# Side-chain replacements in a nanobody designed against an HxlR family regulator

The target was an HxlR family DNA-binding transcriptional regulator from Chitinophaga.

Target sequence: MKAAVNRHPGCDYKGKTRGLNDAMELLQGKWKVLIIAVLCCRGRKRFTELQQEVEGISARMLTRELQVLELNQLVQRTVCSTKPVTVQYEITPYGKTLEQIVMQLMDWGLGHRRRIMSATLSVSSLPDSSPLCAQPDN

Starting nanobody, numbered sequentially rather than by an antibody scheme: QVQLQESGGGLVQAGGSLRLSCAASGSINYLYVMGWYRQAPGKEREFVAAIDVYGSTAYADSVKGRFTISRDNAKNTVYLQMNSLKPEDTAVYYCAVYEIERDEISYWGQGTQVTVSS

Predicted structure:
């Protein structure tokens, strides 16, 4: 006889813990999720454009993070025969499977911020957030 | 910091083949894209082919299907196999390194002459 079953029907907790650990090990750190977000929301970018869009990242750190993302098949780069020749980084089809997860993290984080800001303020005059990914590259 | 030495140019009849080599010395970075450019008399230097350290390639439309770029990472050398050569391919061919983090070509070789006679 097992103790009273209080399992969530849609959550295989033990089987999914390995997957969660693997995802966190890959996506941990300050920068990888931000890089993925830029490439999903703003499209393919040259290295220098990525560095500008991910505020505060150094070239050395961007290089390291891109190598990890490329090794894990989430990001790819393409040598383009434009005039002049360019190299563009873009999210892969496999990397795009993270788009919903990243969007949900963004939405949750914004909601969390509003919750904490409302607990500090007694007035409901806080502006609502703008739509995410509403303005693609210029 | 990077020195490039081309070899393999020469005179060949139309329809023939040549293989160019470019050996790089100095520090090679995973953000370097090695490639070939060419300049015919009276014309601007134009892109021919490029390859990165992962083997991703790009070609000018005028050479697709006839030229193949490859690299030997152990020797820091890139090759341009040029088949089905045409008189229009006559040019000085330059090896170059594009630096991804700078968005520009940072190093040029001295060039090697390729002449395709009709």
């Amino acid at each position: 006889m097992k103790a009273a079953v209080n399992r969530h029907p849609g959550c295989d907790y033990k089987g999914k813990t390995r997957g969660l650990n693997d995802a966190m090990e890959l996506l941990q750190g300050k920068w990888k999720v931000l890089i993925i977000a830029v490439l999903c929301c703003r499209g393919r970018k040259r290295f220098t454009e990525l560095q500008q869009e991910v505020e505060g990242i150094s070239a050395r750190m961007l290089t390291r993070e891109l190598q990890v993302l490329e090794l894990n098949q989430l990001v790819q780069r393409t040598v383009c025969s434009t005039k002049p020749v360019t190299v563009q980084y873009e999210i892969t089809p496999y990397g795009k499977t993270l788009e919903q997860i990243v969007m949900q993290l963004m939405d949750w984080g914004l909601g969390h911020r509003r919750r904490i800001m409302s607990a500090t303020l007694s007035v409901s005059s806080l502006p609502d957030s703008s739509p995410l990914c509403a303005q693609p590259d210029n | 910091q990077v020195q490039l030495q081309e070899s393999g140019g020469g005179l060949v009849q139309a329809g023939g083949s040549l293989r160019l080599s470019c050996a790089a010395s100095g520090s090679i970075n995973y953000l370097y894209v090695m490639g070939w450019y060419r300049q015919a008399p009276g014309k601007e230097r134009e892109f021919v082919a490029a390859i990165d350290v992962y083997g991703s390639t790009a070609y000018a439309d005028s050479v697709k299907g006839r030229f193949t770029i490859s690299r030997d990472n152990a020797k820091n050398t890139v090759y341009l196999q040029m088949n089905s050569l045409k008189p229009e391919d006559t040019a000085v061919y330059y090896c170059a390194v594009y630096e991804i983090e700078r968005d520009e070509i940072s190093y040029w070789g001295q060039g090697t002459q390729v002449t395709v006679s009709s």

All structures and effects were computed, and none was measured experimentally.

## 1. Y30H and L31V

Both replacements lay in CDR1, where binder Tyr30 contacted target Thr63 and Gln67, hydrogen-bonded to Glu70 and made a backbone hydrogen bond with Arg77. Binder Leu31 also touched Thr63. The variant's complex was predicted to be far looser than that of the parent sequence. No reliable pose emerged, possibly because histidine could not reach Glu70, although the replacements were not separated.

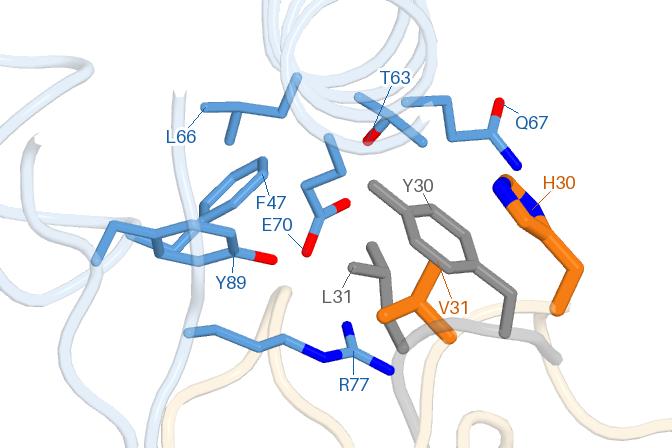
Y30H and L31V laid onto the parent's pose, with old side chains gray, new ones orange and target residues, including Thr63, Gln67, Glu70 and Arg77, blue. Dashes in these pictures mark polar contacts in a single prediction; the text follows the consensus of the predictions, so the two can differ.

## 2. Y30F and I100K

Binder Tyr30, bonded to target Glu70, lost its hydroxyl, while lysine replaced CDR3 Ile100, which rested against target Phe47, Arg77, Val87 and Tyr89. Binding was expected to be much weaker than the parent's. The binder could not be placed with confidence; the missing hydroxyl or a positive charge near Arg77 may have been responsible.

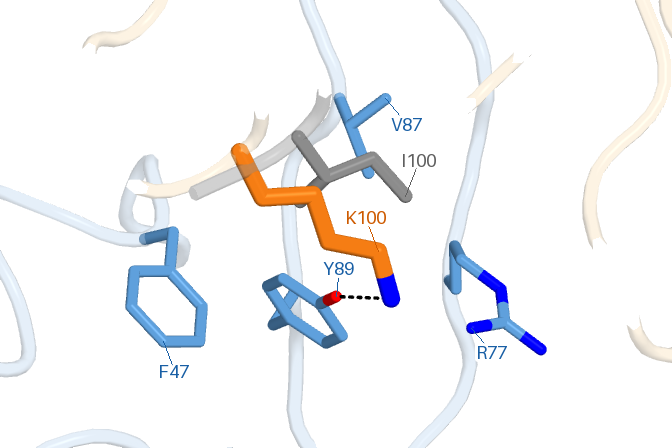
I100K with target Phe47, Arg77, Val87 and Tyr89.

## 3. I100Q

Binder Ile100, on the same largely hydrophobic patch, was replaced by glutamine. Predicted binding strength was higher than for the parent sequence, and I100Q was carried forward. Gln100 kept contact with target Phe47, Val87 and Tyr89 and added a hydrogen bond to Tyr89, suggesting that a neutral amide could satisfy that hydroxyl while preserving packing. Elsewhere, binder Ala58 reached target Ser81 and binder Glu101 reached target Ala59, while binder Leu31, Tyr98 and Asp103 lost some packing.

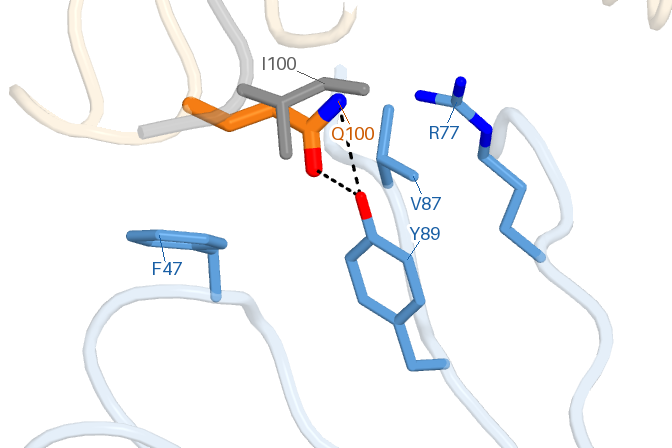
I100Q with target Phe47, Arg77, Val87 and Tyr89.

## 4. D52G and Y54F

In CDR2, binder Asp52 formed a salt bridge with target Arg77 and touched Val79, while binder Tyr54 lay against the same arginine. With both replaced, modelled recognition of the target was far poorer. No dependable pose was found, plausibly because glycine removed the charge pairing with Arg77.

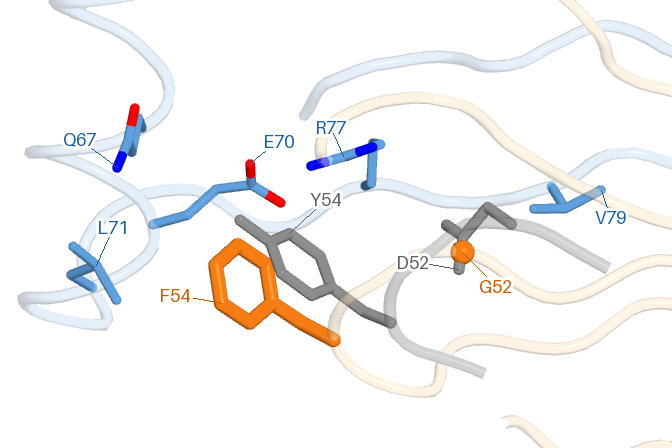
D52G and Y54F with target Glu70, Arg77 and Val79.

## 5. S56T

Binder Ser56 in CDR2, which only grazed target Arg77, Thr78 and Val79, became threonine. The resulting complex was predicted to be looser than the parent's. Thr56 packed against Val79, but binder Tyr30 lost its Glu70 packing and its backbone bond with Arg77, and binder Ala58 left target Ser81. The added methyl group may have shifted the binder.

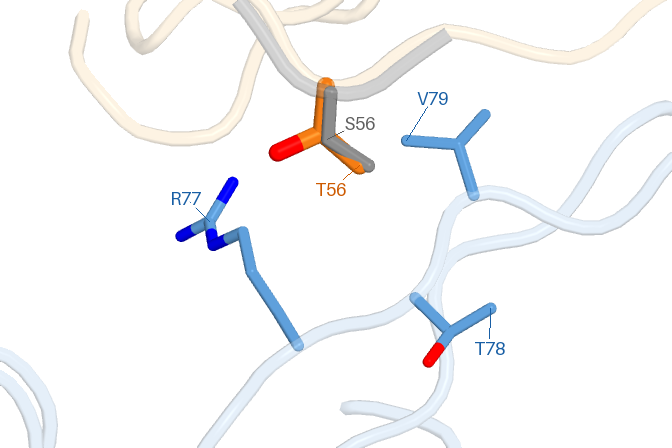
S56T with target Arg77, Thr78 and Val79.

## 6. Q100G

Glycine replaced binder Gln100, which contacted target Phe47 and Val87 and hydrogen-bonded to Tyr89. Expected binding was far weaker than the parent's. The model gave no trustworthy pose, probably because the patch was left uncovered and CDR3 became more flexible.

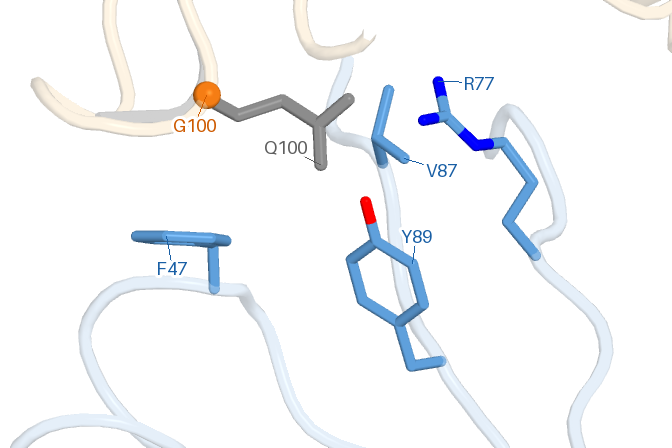
Q100G with target Phe47, Val87 and Tyr89.

## 7. Y54L

Leucine replaced binder Tyr54, which leaned on target Arg77. Computed binding strength seemed level with the parent sequence, which was retained. Leu54 still packed against Arg77, so an aromatic ring appeared unnecessary. Binder Tyr30 gained a hydrogen bond to Arg77 and lost packing against target Glu70.

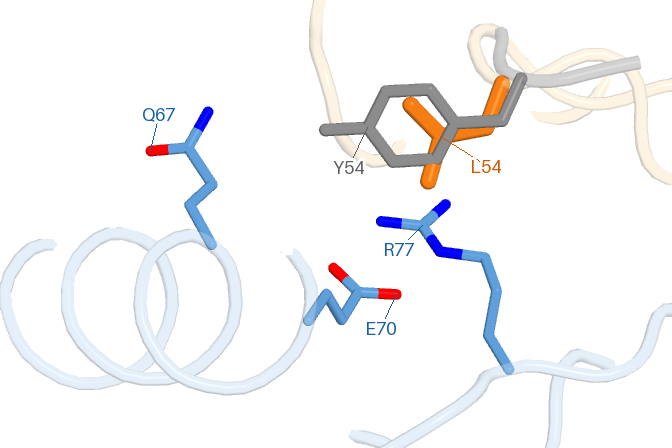
Y54L with target Gln67, Glu70 and Arg77.

## 8. L31I

Binder Leu31, which by now touched target Phe47, was replaced by its isomer isoleucine. Predicted recognition of the target was much poorer. There was no reliable pose from which to explain so large an effect, although branching near the backbone may have distorted CDR1.

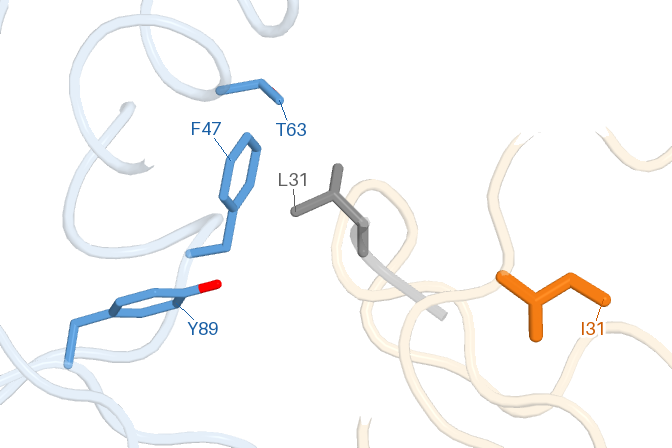
L31I laid onto the parent's pose, with target Phe47, Thr63 and Tyr89.

## 9. A50I and E101W

Two binder residues were enlarged: CDR2 Ala50, in marginal contact with target Val79 and Val85, and CDR3 Glu101, packed against target Phe47 and Ala59. The modelled complex was far looser than the parent's. Its geometry was uncertain, and either bulky side chain could have crowded the interface.

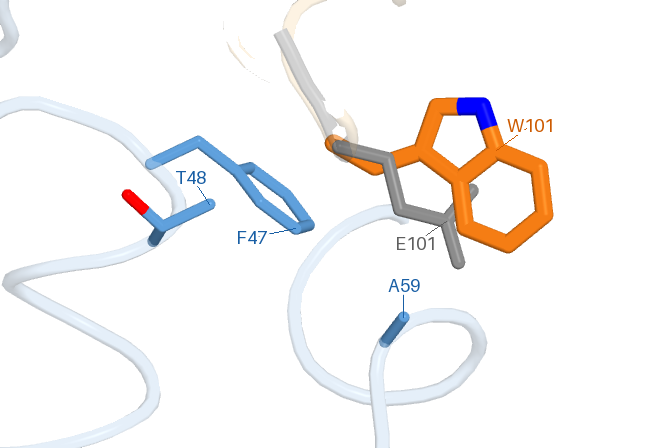
E101W with target Phe47, Thr48 and Ala59.

## 10. L31F

Phenylalanine replaced binder Leu31 beside target Phe47. Binding was expected to be much weaker than for the parent sequence. Phe31 settled against target Thr63, Gln67 and Arg77, while binder Tyr30 lost its Thr63 and Gln67 packing and its Glu70 hydrogen bond. The new ring apparently displaced Tyr30, a cost that a new bond from binder Gln100 to Arg77 did not offset.

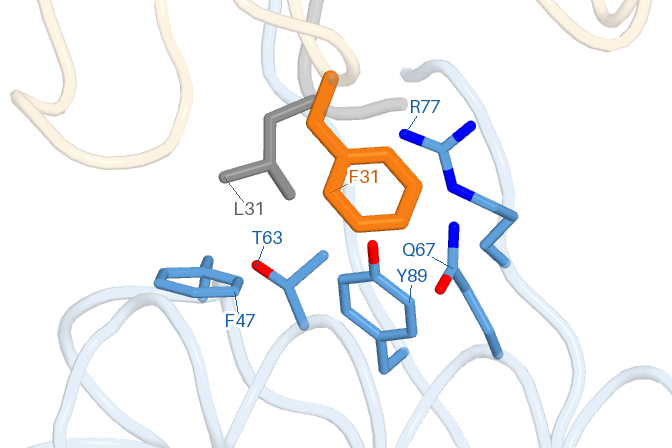
L31F with target Phe47, Thr63, Gln67 and Arg77.

## 11. D52E and Y54I

Binder Asp52, paired with target Arg77, was lengthened to glutamate, and binder Tyr54, resting on that arginine, became isoleucine. Predicted binding strength was lower than the parent's. The salt bridge survived, but Ile54 only brushed Arg77, and packing was lost between binder Tyr30 and target Glu70 and between binder Ala58 and target Ser81. Either the longer acid or the branched isoleucine may have disturbed the fit.

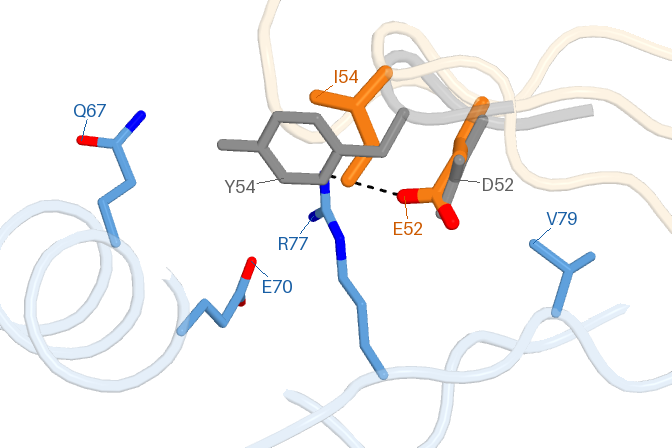
D52E and Y54I with target Glu70, Arg77 and Val79.

## 12. V53D

Aspartate replaced binder Val53, a CDR2 residue in slight contact with target Arg77. Computed recognition of the target was far poorer. No convincing pose formed despite the nearby positive charge; a second acid beside binder Asp52 may have disrupted the loop.

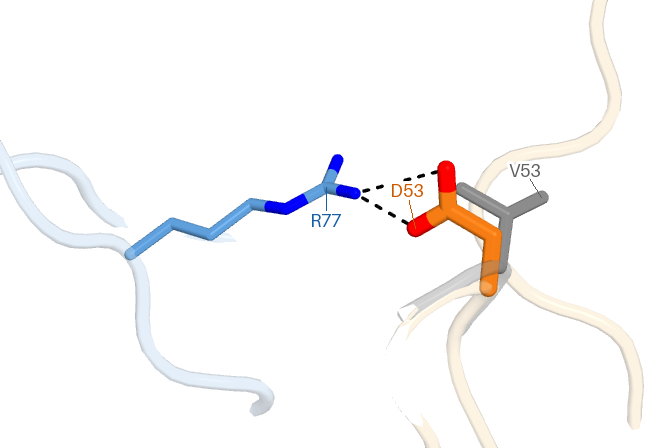
V53D with target Arg77.

## 13. Q100D

Binder Gln100, bonded to target Tyr89 and packed against Phe47 and Val87, became aspartate. The complex was predicted to be much looser than the parent's. The binder's placement was unresolved, and a short, charged side chain was probably costly to bury against this patch.

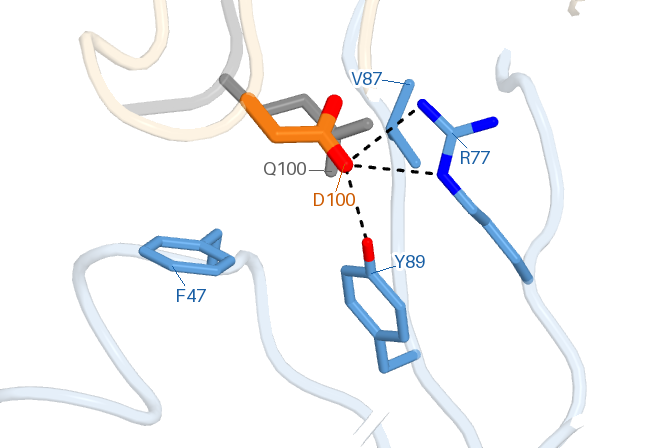
Q100D with target Phe47, Val87 and Tyr89.

## 14. L31N and S56R

Asparagine replaced binder Leu31, which touched target Phe47, and arginine replaced binder Ser56, on the fringe of target Arg77, Thr78 and Val79. Binding was expected to be stronger than the parent's, and both replacements were carried forward.

Asn31 had no stable target contact, and Arg56 only skimmed target Glu70, Arg77 and Val79. However, binder Tyr30 gained a hydrogen bond to target Tyr89, framework Tyr37 bonded to the backbone of target Val85, and binder Tyr98 regained target Val87. In exchange, binder Tyr54 and Gln100 lost some packing, and binder Asp103 lost its bond to target Thr48. The benefit seemed to come from a reseating of the binder and could not be assigned to either replacement.

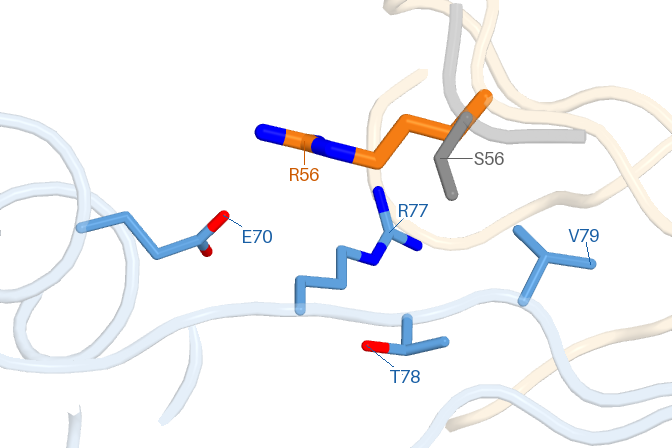
S56R with target Glu70, Arg77, Thr78 and Val79.

## 15. Y30P and V33S

Proline replaced binder Tyr30, now bonded to target Glu70, Arg77 and Tyr89, and serine replaced CDR1 Val33, which lightly touched target Arg77, Val79 and Val87. Modelled binding strength was far lower than for the parent sequence. No credible pose remained, most likely because proline removed the tyrosine's interactions and constrained the backbone, although V33S may have contributed.

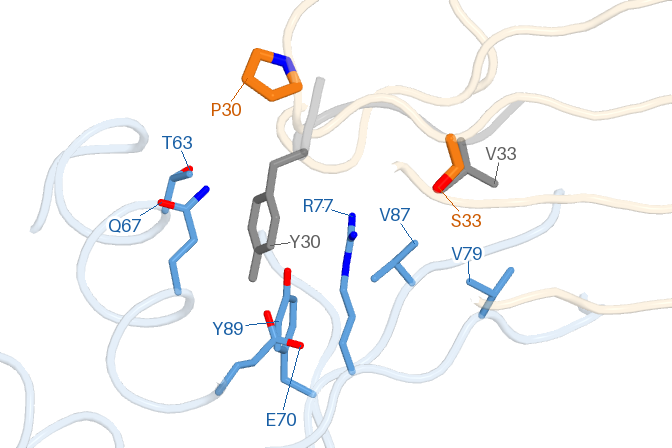
Y30P and V33S with target Glu70, Arg77, Val79, Val87 and Tyr89.

## 16. Y59F and Y98R

Two binder tyrosines were replaced: CDR2 Tyr59, which scarcely reached target Ser81, and CDR3 Tyr98, which lay along target Val85, Thr86 and Val87. Predicted recognition of the target was much poorer. The pose was uncertain, but arginine plausibly suited this uncharged, valine-rich stretch less than an aromatic ring did.

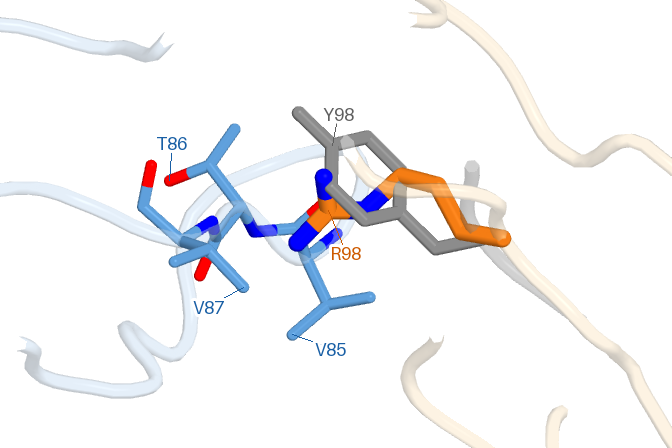
Y98R laid onto the parent's pose, with target Val85, Thr86 and Val87.

## 17. R56Y and Y98R

Binder Tyr98, on target Val85 to Val87, again became arginine, while tyrosine replaced binder Arg56 at the edge of target Glu70, Arg77 and Val79. The computed complex was far looser than the parent's and had no well-defined pose. Y98R, shared with the preceding variant, was the likeliest cause, although it was never tested alone.

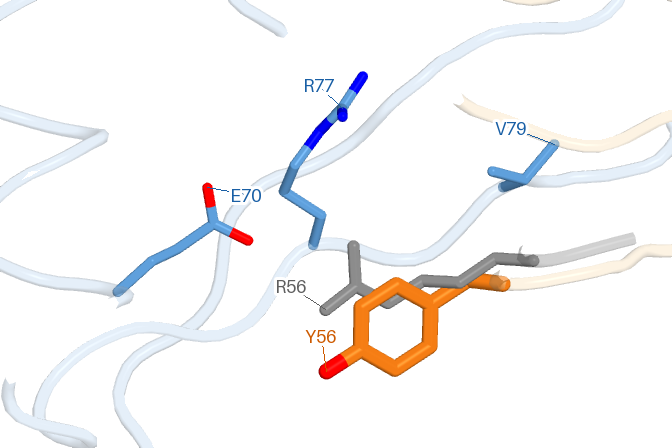
R56Y with target Glu70, Arg77 and Val79.

## 18. N29G and Y32Q

Binder Asn29 and Tyr32, CDR1 residues without persistent target contacts, became glycine and glutamine. Binding was expected to be stronger than the parent's, and both replacements were kept. Neither new residue engaged the target steadily, but binder Asn31 gained a hydrogen bond to target Thr63. One or both may have let the loop settle more favorably.

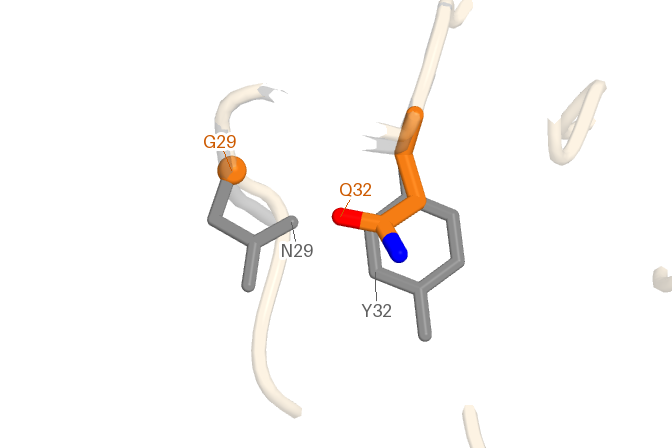
N29G and Y32Q, with no target residue close enough to be drawn.

## Final design and target preferences

The best design carried N29G, L31N, Y32Q, S56R and I100Q, and was predicted, with a confidently modelled interface, to bind far more strongly than the starting nanobody.

Final sequence: QVQLQESGGGLVQAGGSLRLSCAASGSIGYNQVMGWYRQAPGKEREFVAAIDVYGRTAYADSVKGRFTISRDNAKNTVYLQMNSLKPEDTAVYYCAVYEQERDEISYWGQGTQVTVSS

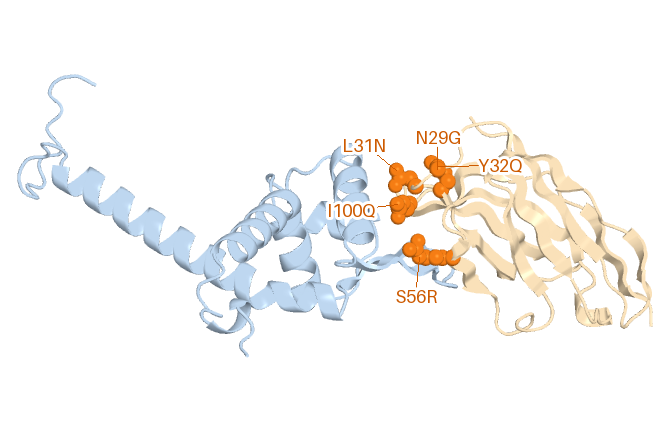
The final complex, with the target pale blue, the binder pale orange and side chains that differ from the start as orange spheres.

The predictions favored an interface resting on binder positions 30, 52, 98 and 100. Position 30 suited tyrosine, which packed against target Thr63, Gln67 and Arg77 while hydrogen-bonding to Glu70 and Tyr89. Position 52 suited aspartate, paired with target Arg77, and position 98 an aromatic ring along target Val85 to Val87. These preferences were inferred from paired replacements, whereas single replacements supported a neutral glutamine at position 100, against target Phe47 and Tyr89.

Around this core, binder Tyr37, Phe47, Ala58 and Ile105 covered the target stretch from Val79 to Val85. In the final model, binder Arg56 bonded to the backbone of target Arg77, and binder Asp103 formed a salt bridge with target Arg46. A small polar residue at binder position 31 was favored alongside Arg56, and position 54 tolerated leucine.

The predictions disfavored glycine or aspartate at binder position 100, isoleucine or phenylalanine at 31, aspartate at 53 and threonine at 56. Less directly, they argued against positive charge at 98 or 100 and added bulk at 50 and 101 together. Above all, they favored leaving binder Tyr30 undisturbed over gaining contacts at its expense.